Engineer: How does the starting design, a 66-residue minibinder, sit on the tyrosine-protein kinase YwqD from Jeotgalicoccus?

Target: MNVFNRNRIVIDSPNDETSSAYLKMSEKLKFYAGDDKKVILFMSTKNGDGKSTVATNVAISLAKLGGRVVYLDADFENPSINETFDMQMRKGVSDAVLHDENISYMIYDTSVYGLSIIFAGLEKDETGMVLLSNKFRYLTKTLKHSFDFCILDINSSKNEDVYLEALKDFVDGVVLVDNRSRDNDELDGLVQLIEKHEIKIIGIVNNLEKS

Starting design: MELSREEREEVREEVLEMFKEFGIDGVINLGFAFVQFKPEGMSNEEFLKRYYLAIEYIEELIAEAQ

Predicted complex (target, then binder):
Amino acid sequence: MNVFNRNRIVIDSPNDETSSAYLKMSEKLKFYAGDDKKVILFMSTKNGDGKSTVATNVAISLAKLGGRVVYLDADFENPSINETFDMQMRKGVSDAVLHDENISYMIYDTSVYGLSIIFAGLEKDETGMVLLSNKFRYLTKTLKHSFDFCILDINSSKNEDVYLEALKDFVDGVVLVDNRSRDNDELDGLVQLIEKHEIKIIGIVNNLEKS
Amino acid sequence: MELSREEREEVREEVLEMFKEFGIDGVINLGFAFVQFKPEGMSNEEFLKRYYLAIEYIEELIAEAQ
Repeated sequence: MNVFNRNRIVIDSPNDETSSAYLKMSEKLKFYAGDDKKVILFMSTKNGDGKSTVATNVAISLAKLGGRVVYLDADFENPSINETFDMQMRKGVSDAVLHDENISYMIYDTSVYGLSIIFAGLEKDETGMVLLSNKFRYLTKTLKHSFDFCILDINSSKNEDVYLEALKDFVDGVVLVDNRSRDNDELDGLVQLIEKHEIKIIGIVNNLEKS
Repeated sequence: MELSREEREEVREEVLEMFKEFGIDGVINLGFAFVQFKPEGMSNEEFLKRYYLAIEYIEELIAEAQ
């Protein structure tokens, strides 16, 4: 099924300071990656911190800088990529893993050259079955060989310890998204959890929401 | 707070450089998140202290611009 989409993207306003900031962040990410292919995990302490918006705009910016980028929406409780691109949910990660379907048919091109997306998928209530599976590990390795950047977006949850243990072998680093008006103890705790699993923290994006 | 005076000055310079790049009006009007990359070899604990201090400086600069 070939879906021809015109996506509504957050960072498509030229000369916007927000667009410029995401491009500069993405230039730095390309510099740190060099010629290596990277899987980058975006995390925050709670839903609503702007994690998926930041991750989406970074993915778009990396593609605009000439990267081959895939955005993998693995937030099965609160999938976001369909809303970001004004699309209906399609088969994706959960379907590929749980039904042993070929992920290559679920990689959708976007209106942004170089950016592909994979939806969370149609199967719900199965986050652990998906993220902890050997199939998911294999799919992520395959994507890493095909793309310069794989942007992985997972939900904030109480099971992050288990998910980080499962992901540590193929995630190259974490970008944290923080809401500056929140409790520092929650961010410190998340950093300690990531450190426990020996995953590199690349940086922190502060979401400067108006007060 | 365990940051030295020299370390605090480094953070202040980093914040000022970011505001040079994006403009104070741009930061204020958009609520844009600034990005702080962790230098190679820096511990997560030191990086968090620098991050929290940077937030303080950013809030000060925004308040002064109002």

Analyst: Binder F34, Q36 and K38 form backbone hydrogen bonds with target N206, I204 and I202, pairing the chains edge to edge. On one side, binder F22, F32, V35 and F37 cover the target helix around A21 and M25. On the other, the binder's third helix lies across target L187, V191 and I204. Every structure here is computed, and every verdict on binding comes from a prediction about the interface, not a measurement.

Engineer: What does F22->Y do?

Analyst: It is predicted to be harmless, with no gain. Either ring rests against target A21 and K24, and the added hydroxyl finds no partner. The starting design remains the working design.

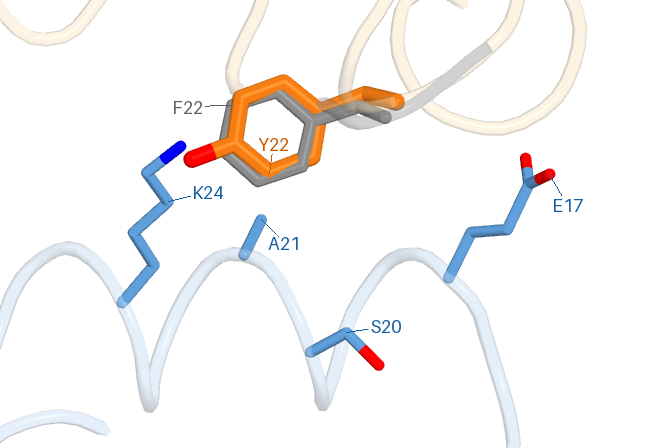
F22->Y near target A21 and K24, with the old side chain gray, the new one orange and target residues blue. Only one of the repeated predictions is pictured each time, with dashes for its possible hydrogen bonds; the description keeps to bonds found in a majority of the models.

Engineer: And A33->P, in the loop before the binder's strand?

Analyst: The predicted effect is positive. Alanine only grazes target V205, N206 and N207, whereas proline settles against target Y22. Proline also restricts the backbone, which may hold the loop ready for pairing. Although binder F22 leaves target K24 and binder F34 loses its packing against target N206, this becomes the working design.

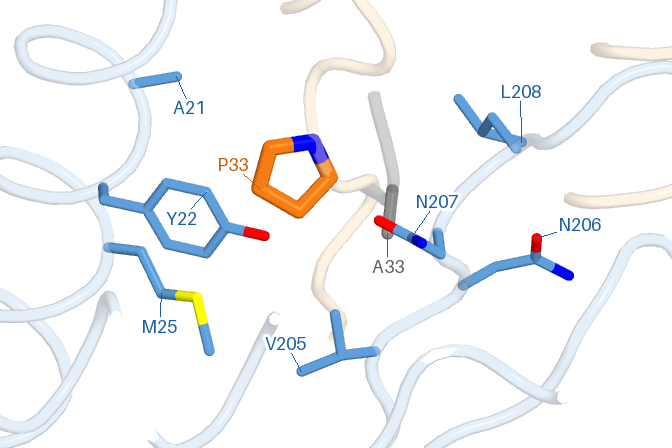
A33->P with target A21, Y22, M25 and V205.

Engineer: What about K38->E?

Analyst: That is predicted to impair binding severely. Lysine lies against target I201 while its backbone bonds to target I202. With glutamate, no reliable bound arrangement emerges, so blaming the reversed charge is only an inference.

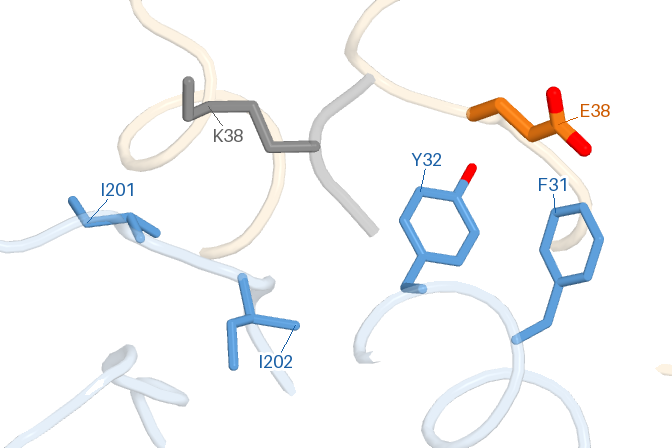
K38->E, overlaid on the earlier design's pose, with target Y32, I201 and I202.

Engineer: How does Y51->S fare in the third helix?

Analyst: The predicted effect is neutral. Tyrosine hydrogen-bonds to target D178 and N206 and touches L187 and I204, while serine keeps only I204. A new salt bridge from binder E59 to target R182 may compensate. The working design keeps tyrosine.

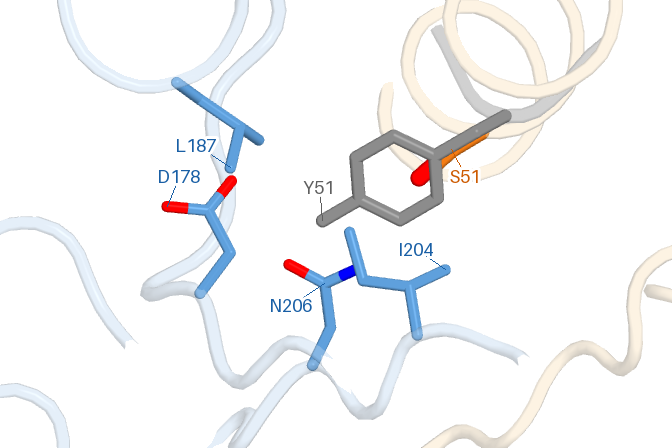
Y51->S with target D178, L187, I204 and N206.

Engineer: Suppose position 33 changes again, with P33->N.

Analyst: The change is predicted to diminish binding. Asparagine keeps the contact with target Y22, hydrogen-bonds to it and also reaches target V205. Since it still falls behind, as alanine does, proline's rigidity may matter more than extra contacts.

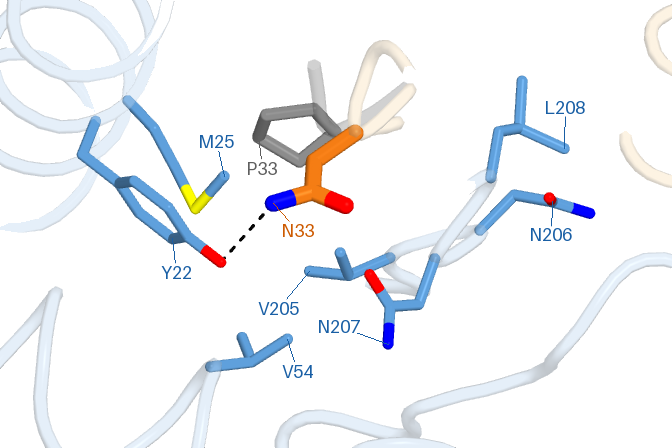
P33->N with target Y22, M25 and V205.

Engineer: What happens with E40->M?

Analyst: Predicted binding is essentially unchanged. Neither side chain makes lasting contact with the target from this loop position. Binder P33 picks up target A21, but the change is not kept.

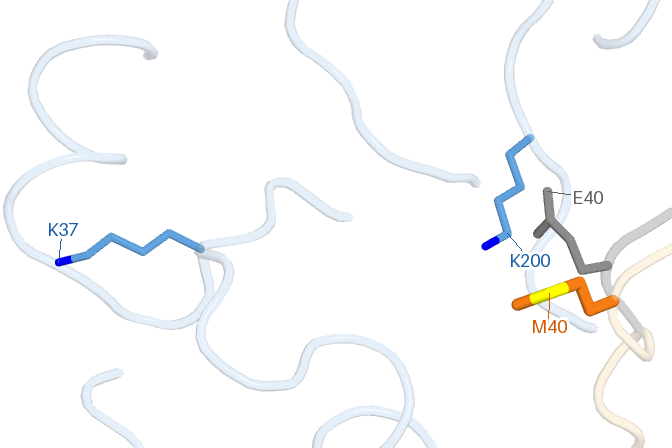
E40->M with target K37 and K200.

Engineer: And its neighbor, P39->L?

Analyst: This is predicted to be harmless. Leucine leans on target Y32, which proline only skims, and binder F47 and I62 gain contact with target I201 and R180, respectively. None of that yields an advantage, so proline stays.

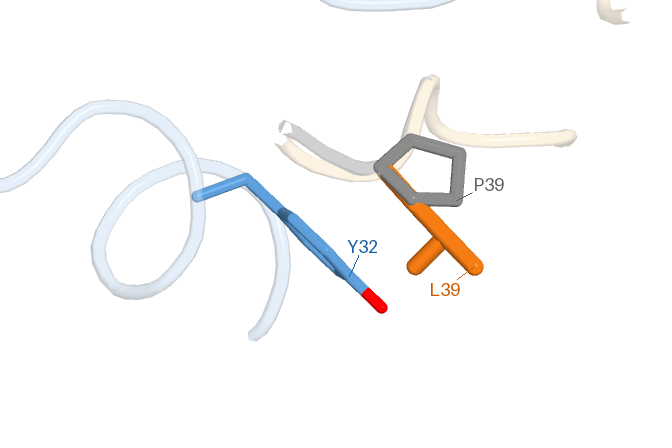
P39->L beside target Y32.

Engineer: What does K38->R do?

Analyst: It is predicted to improve binding. Arginine retains the backbone bond to target I202 and replaces lysine's packing against target I201 with a hydrogen bond to that residue's backbone. Its positive guanidinium group is well suited to an exposed carbonyl, which may explain the gain. Elsewhere, binder F22 gains target E17 and S20, and binder L30 moves from target E17 to E209. The working design now carries P33 and R38.

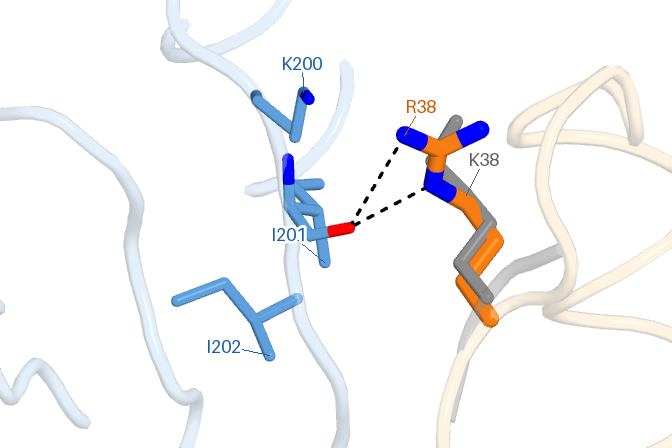
K38->R with target K200, I201 and I202.

Engineer: How about F47->L?

Analyst: The predicted effect is strongly negative. Phenylalanine covers target G203 and I204, while leucine touches I201 and I204 and leaves G203. Glycine has no side chain, so a flat ring can lie close over it, a fit that branched leucine probably cannot match. Binder L30 and G31 also lose target E209.

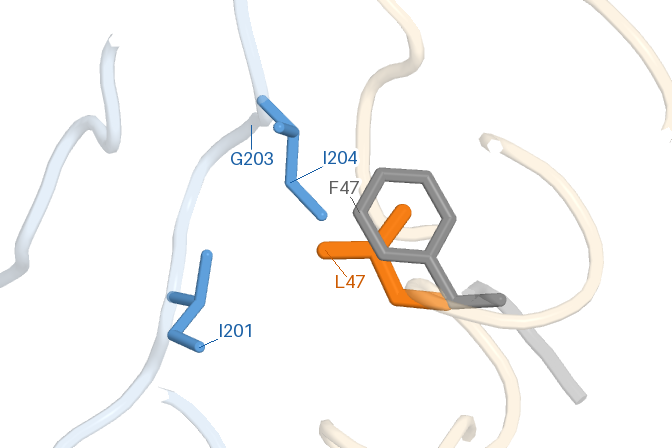
F47->L with target I201, G203 and I204.

Engineer: What comes of R38->F?

Analyst: It is predicted to be very harmful. The backbone bond to target I202 survives and the ring touches target I201, but the hydrogen bond to I201 is gone. Lysine lacks that bond too, so the results at this position suggest a broader preference for a long, positively charged side chain.

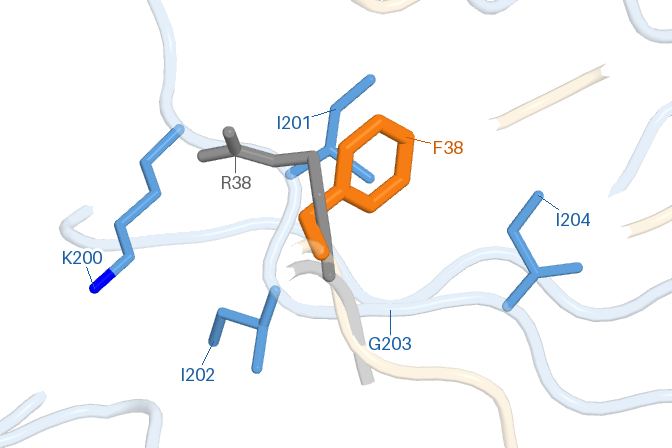
R38->F with target K200, I201 and I202.

Engineer: And L48->W?

Analyst: That is predicted to impair binding. Leucine fits against L187, D188 and V191 on a target helix. Tryptophan keeps V191 but turns toward target L176, I201 and I204, and binder R38 loses its hydrogen bond to I201. The bulky ring seems to disturb the neighboring fit.

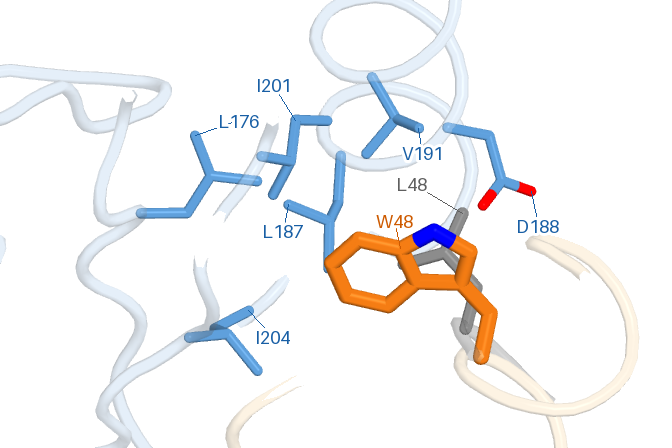
L48->W with target L176, L187, V191, I201 and I204.

Engineer: Back in the first helix, what does F22->R do?

Analyst: Its predicted effect is negative. Arginine forms a salt bridge with target E17 but gives up the ring's packing against target E17, S20 and A21, and binder E21 loses target K24. Given that tyrosine is tolerated in the starting design, this patch appears to prefer an aromatic face to an exposed charge pair.

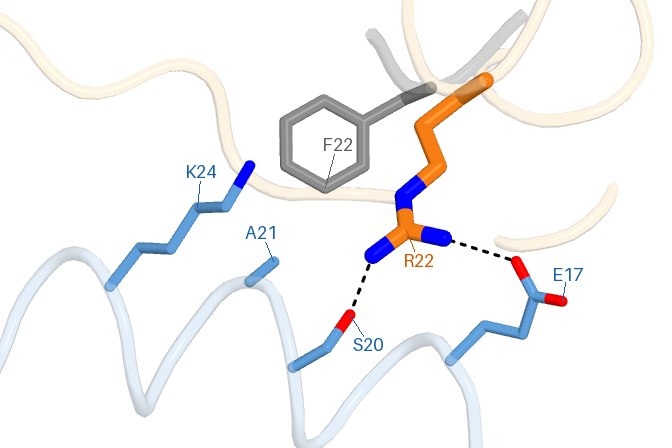
F22->R with target E17, S20, A21 and K24.

Engineer: What about I58->F?

Analyst: The change is predicted to diminish binding sharply. In the working design, isoleucine only brushes target L208, and phenylalanine makes fuller contact. However, binder G31 loses its hydrogen bond to target E209, binder P33 leaves target T18, and binder I55 leaves target R182. Crowding is plausible, though the contacts do not clearly explain so large a drop.

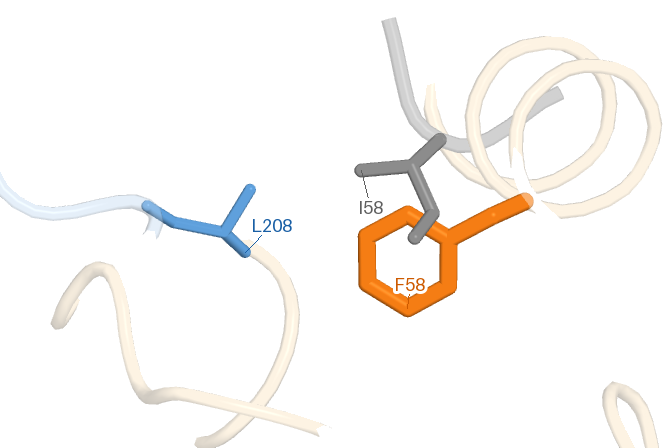
I58->F beside target L208.

Engineer: How does F34->Y fare on the strand?

Analyst: It is predicted to be harmful. Tyrosine preserves the backbone bond to target N206 and the contact with target L208, but no longer nestles against N206. Its hydroxyl gains no hydrogen bond to the target and may push the ring out of place.

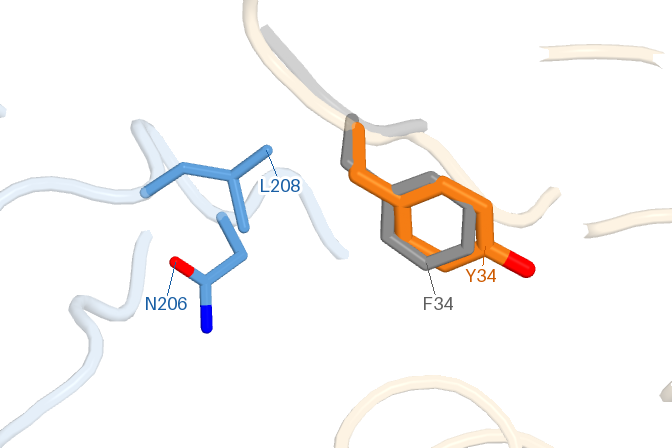
F34->Y with target N206 and L208.

Engineer: And L30->Y in the loop?

Analyst: The predicted effect is negative. Leucine rests against target E209, whereas tyrosine merely grazes target N15 and T18. Binder G31 also loses its bond to target E209, suggesting that the larger residue unseats this stretch of loop.

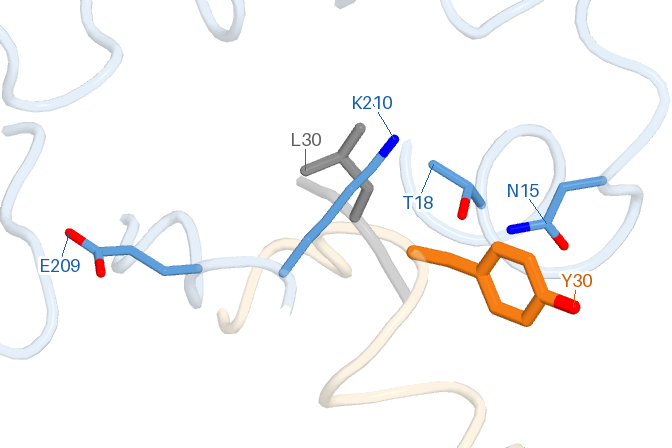
L30->Y with target N15, T18 and E209.

Engineer: What does F32->T do?

Analyst: It is predicted to impair binding. Phenylalanine lies against target E17 and A21, while threonine makes only glancing contacts, probably because it is too short to fill the space. Binder L30 gains a backbone hydrogen bond to target T18, but the loop lets go of target E209.

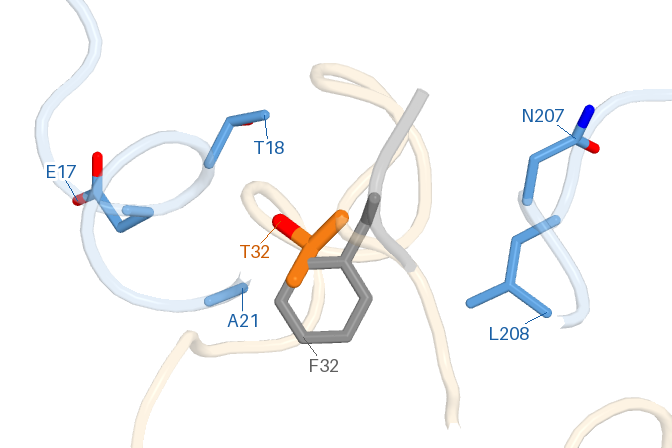
F32->T with target E17, T18, A21, N207 and L208.

Engineer: And Y52->Q?

Analyst: The predicted effect is strongly negative. Tyrosine lies along target N184, L187 and D188, hydrogen-bonding to D188 and the backbone of N184. Glutamine can form hydrogen bonds too, but here it hardly reaches target R182 and N184. The site seems to need the ring's surface and reach together with its polar tip.

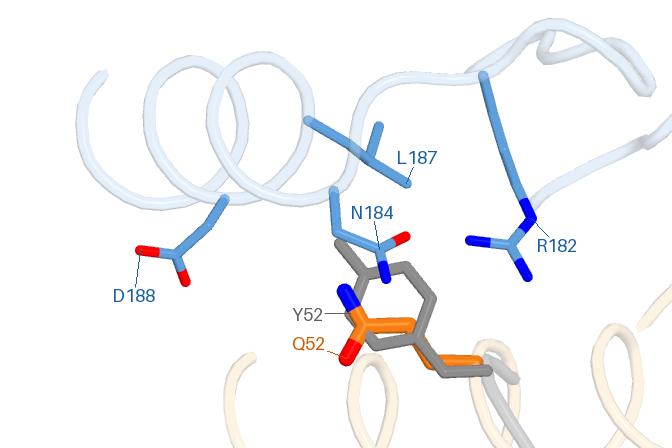
Y52->Q with target R182, N184, L187 and D188.

Engineer: Which design comes out best overall?

Analyst: The working design with A33->P + K38->R. Together the changes are predicted to boost binding greatly over the start, and the interface is modelled with confidence.

Final design: MELSREEREEVREEVLEMFKEFGIDGVINLGFPFVQFRPEGMSNEEFLKRYYLAIEYIEELIAEAQ

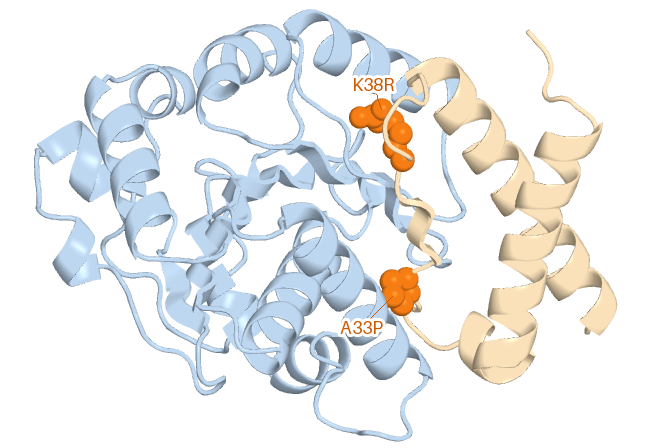
The whole final complex, with the target pale blue, the binder pale orange and the side chains that differ from the start as orange spheres.

Engineer: So what does this target want from a binder?

Analyst: The predictions favor a strand paired with target I202, I204 and N206, flanked by a rigid proline at binder position 33 and an arginine at 38 that reaches the backbone of target I201. They favor aromatic rings at binder 22 and 32 against target A21, phenylalanine at 34 beside target L208, and leucine at 30 against target E209. Binder V35 and F37 cover target M25, though neither is varied.

In the binder's third helix, the predictions favor phenylalanine at 47 over target G203, leucine at 48 against target L187 and V191, and tyrosine at 52 bonding to target N184 and D188. Binder positions 39, 40 and 51 tolerate the substitutions tried. The changes to avoid are an acidic or aromatic residue at 38, bulkier rings at 30, 34, 48 or 58, and removing the ring at 22, 32, 47 or 52. A new contact, even a hydrogen bond or salt bridge, does not by itself improve predicted binding.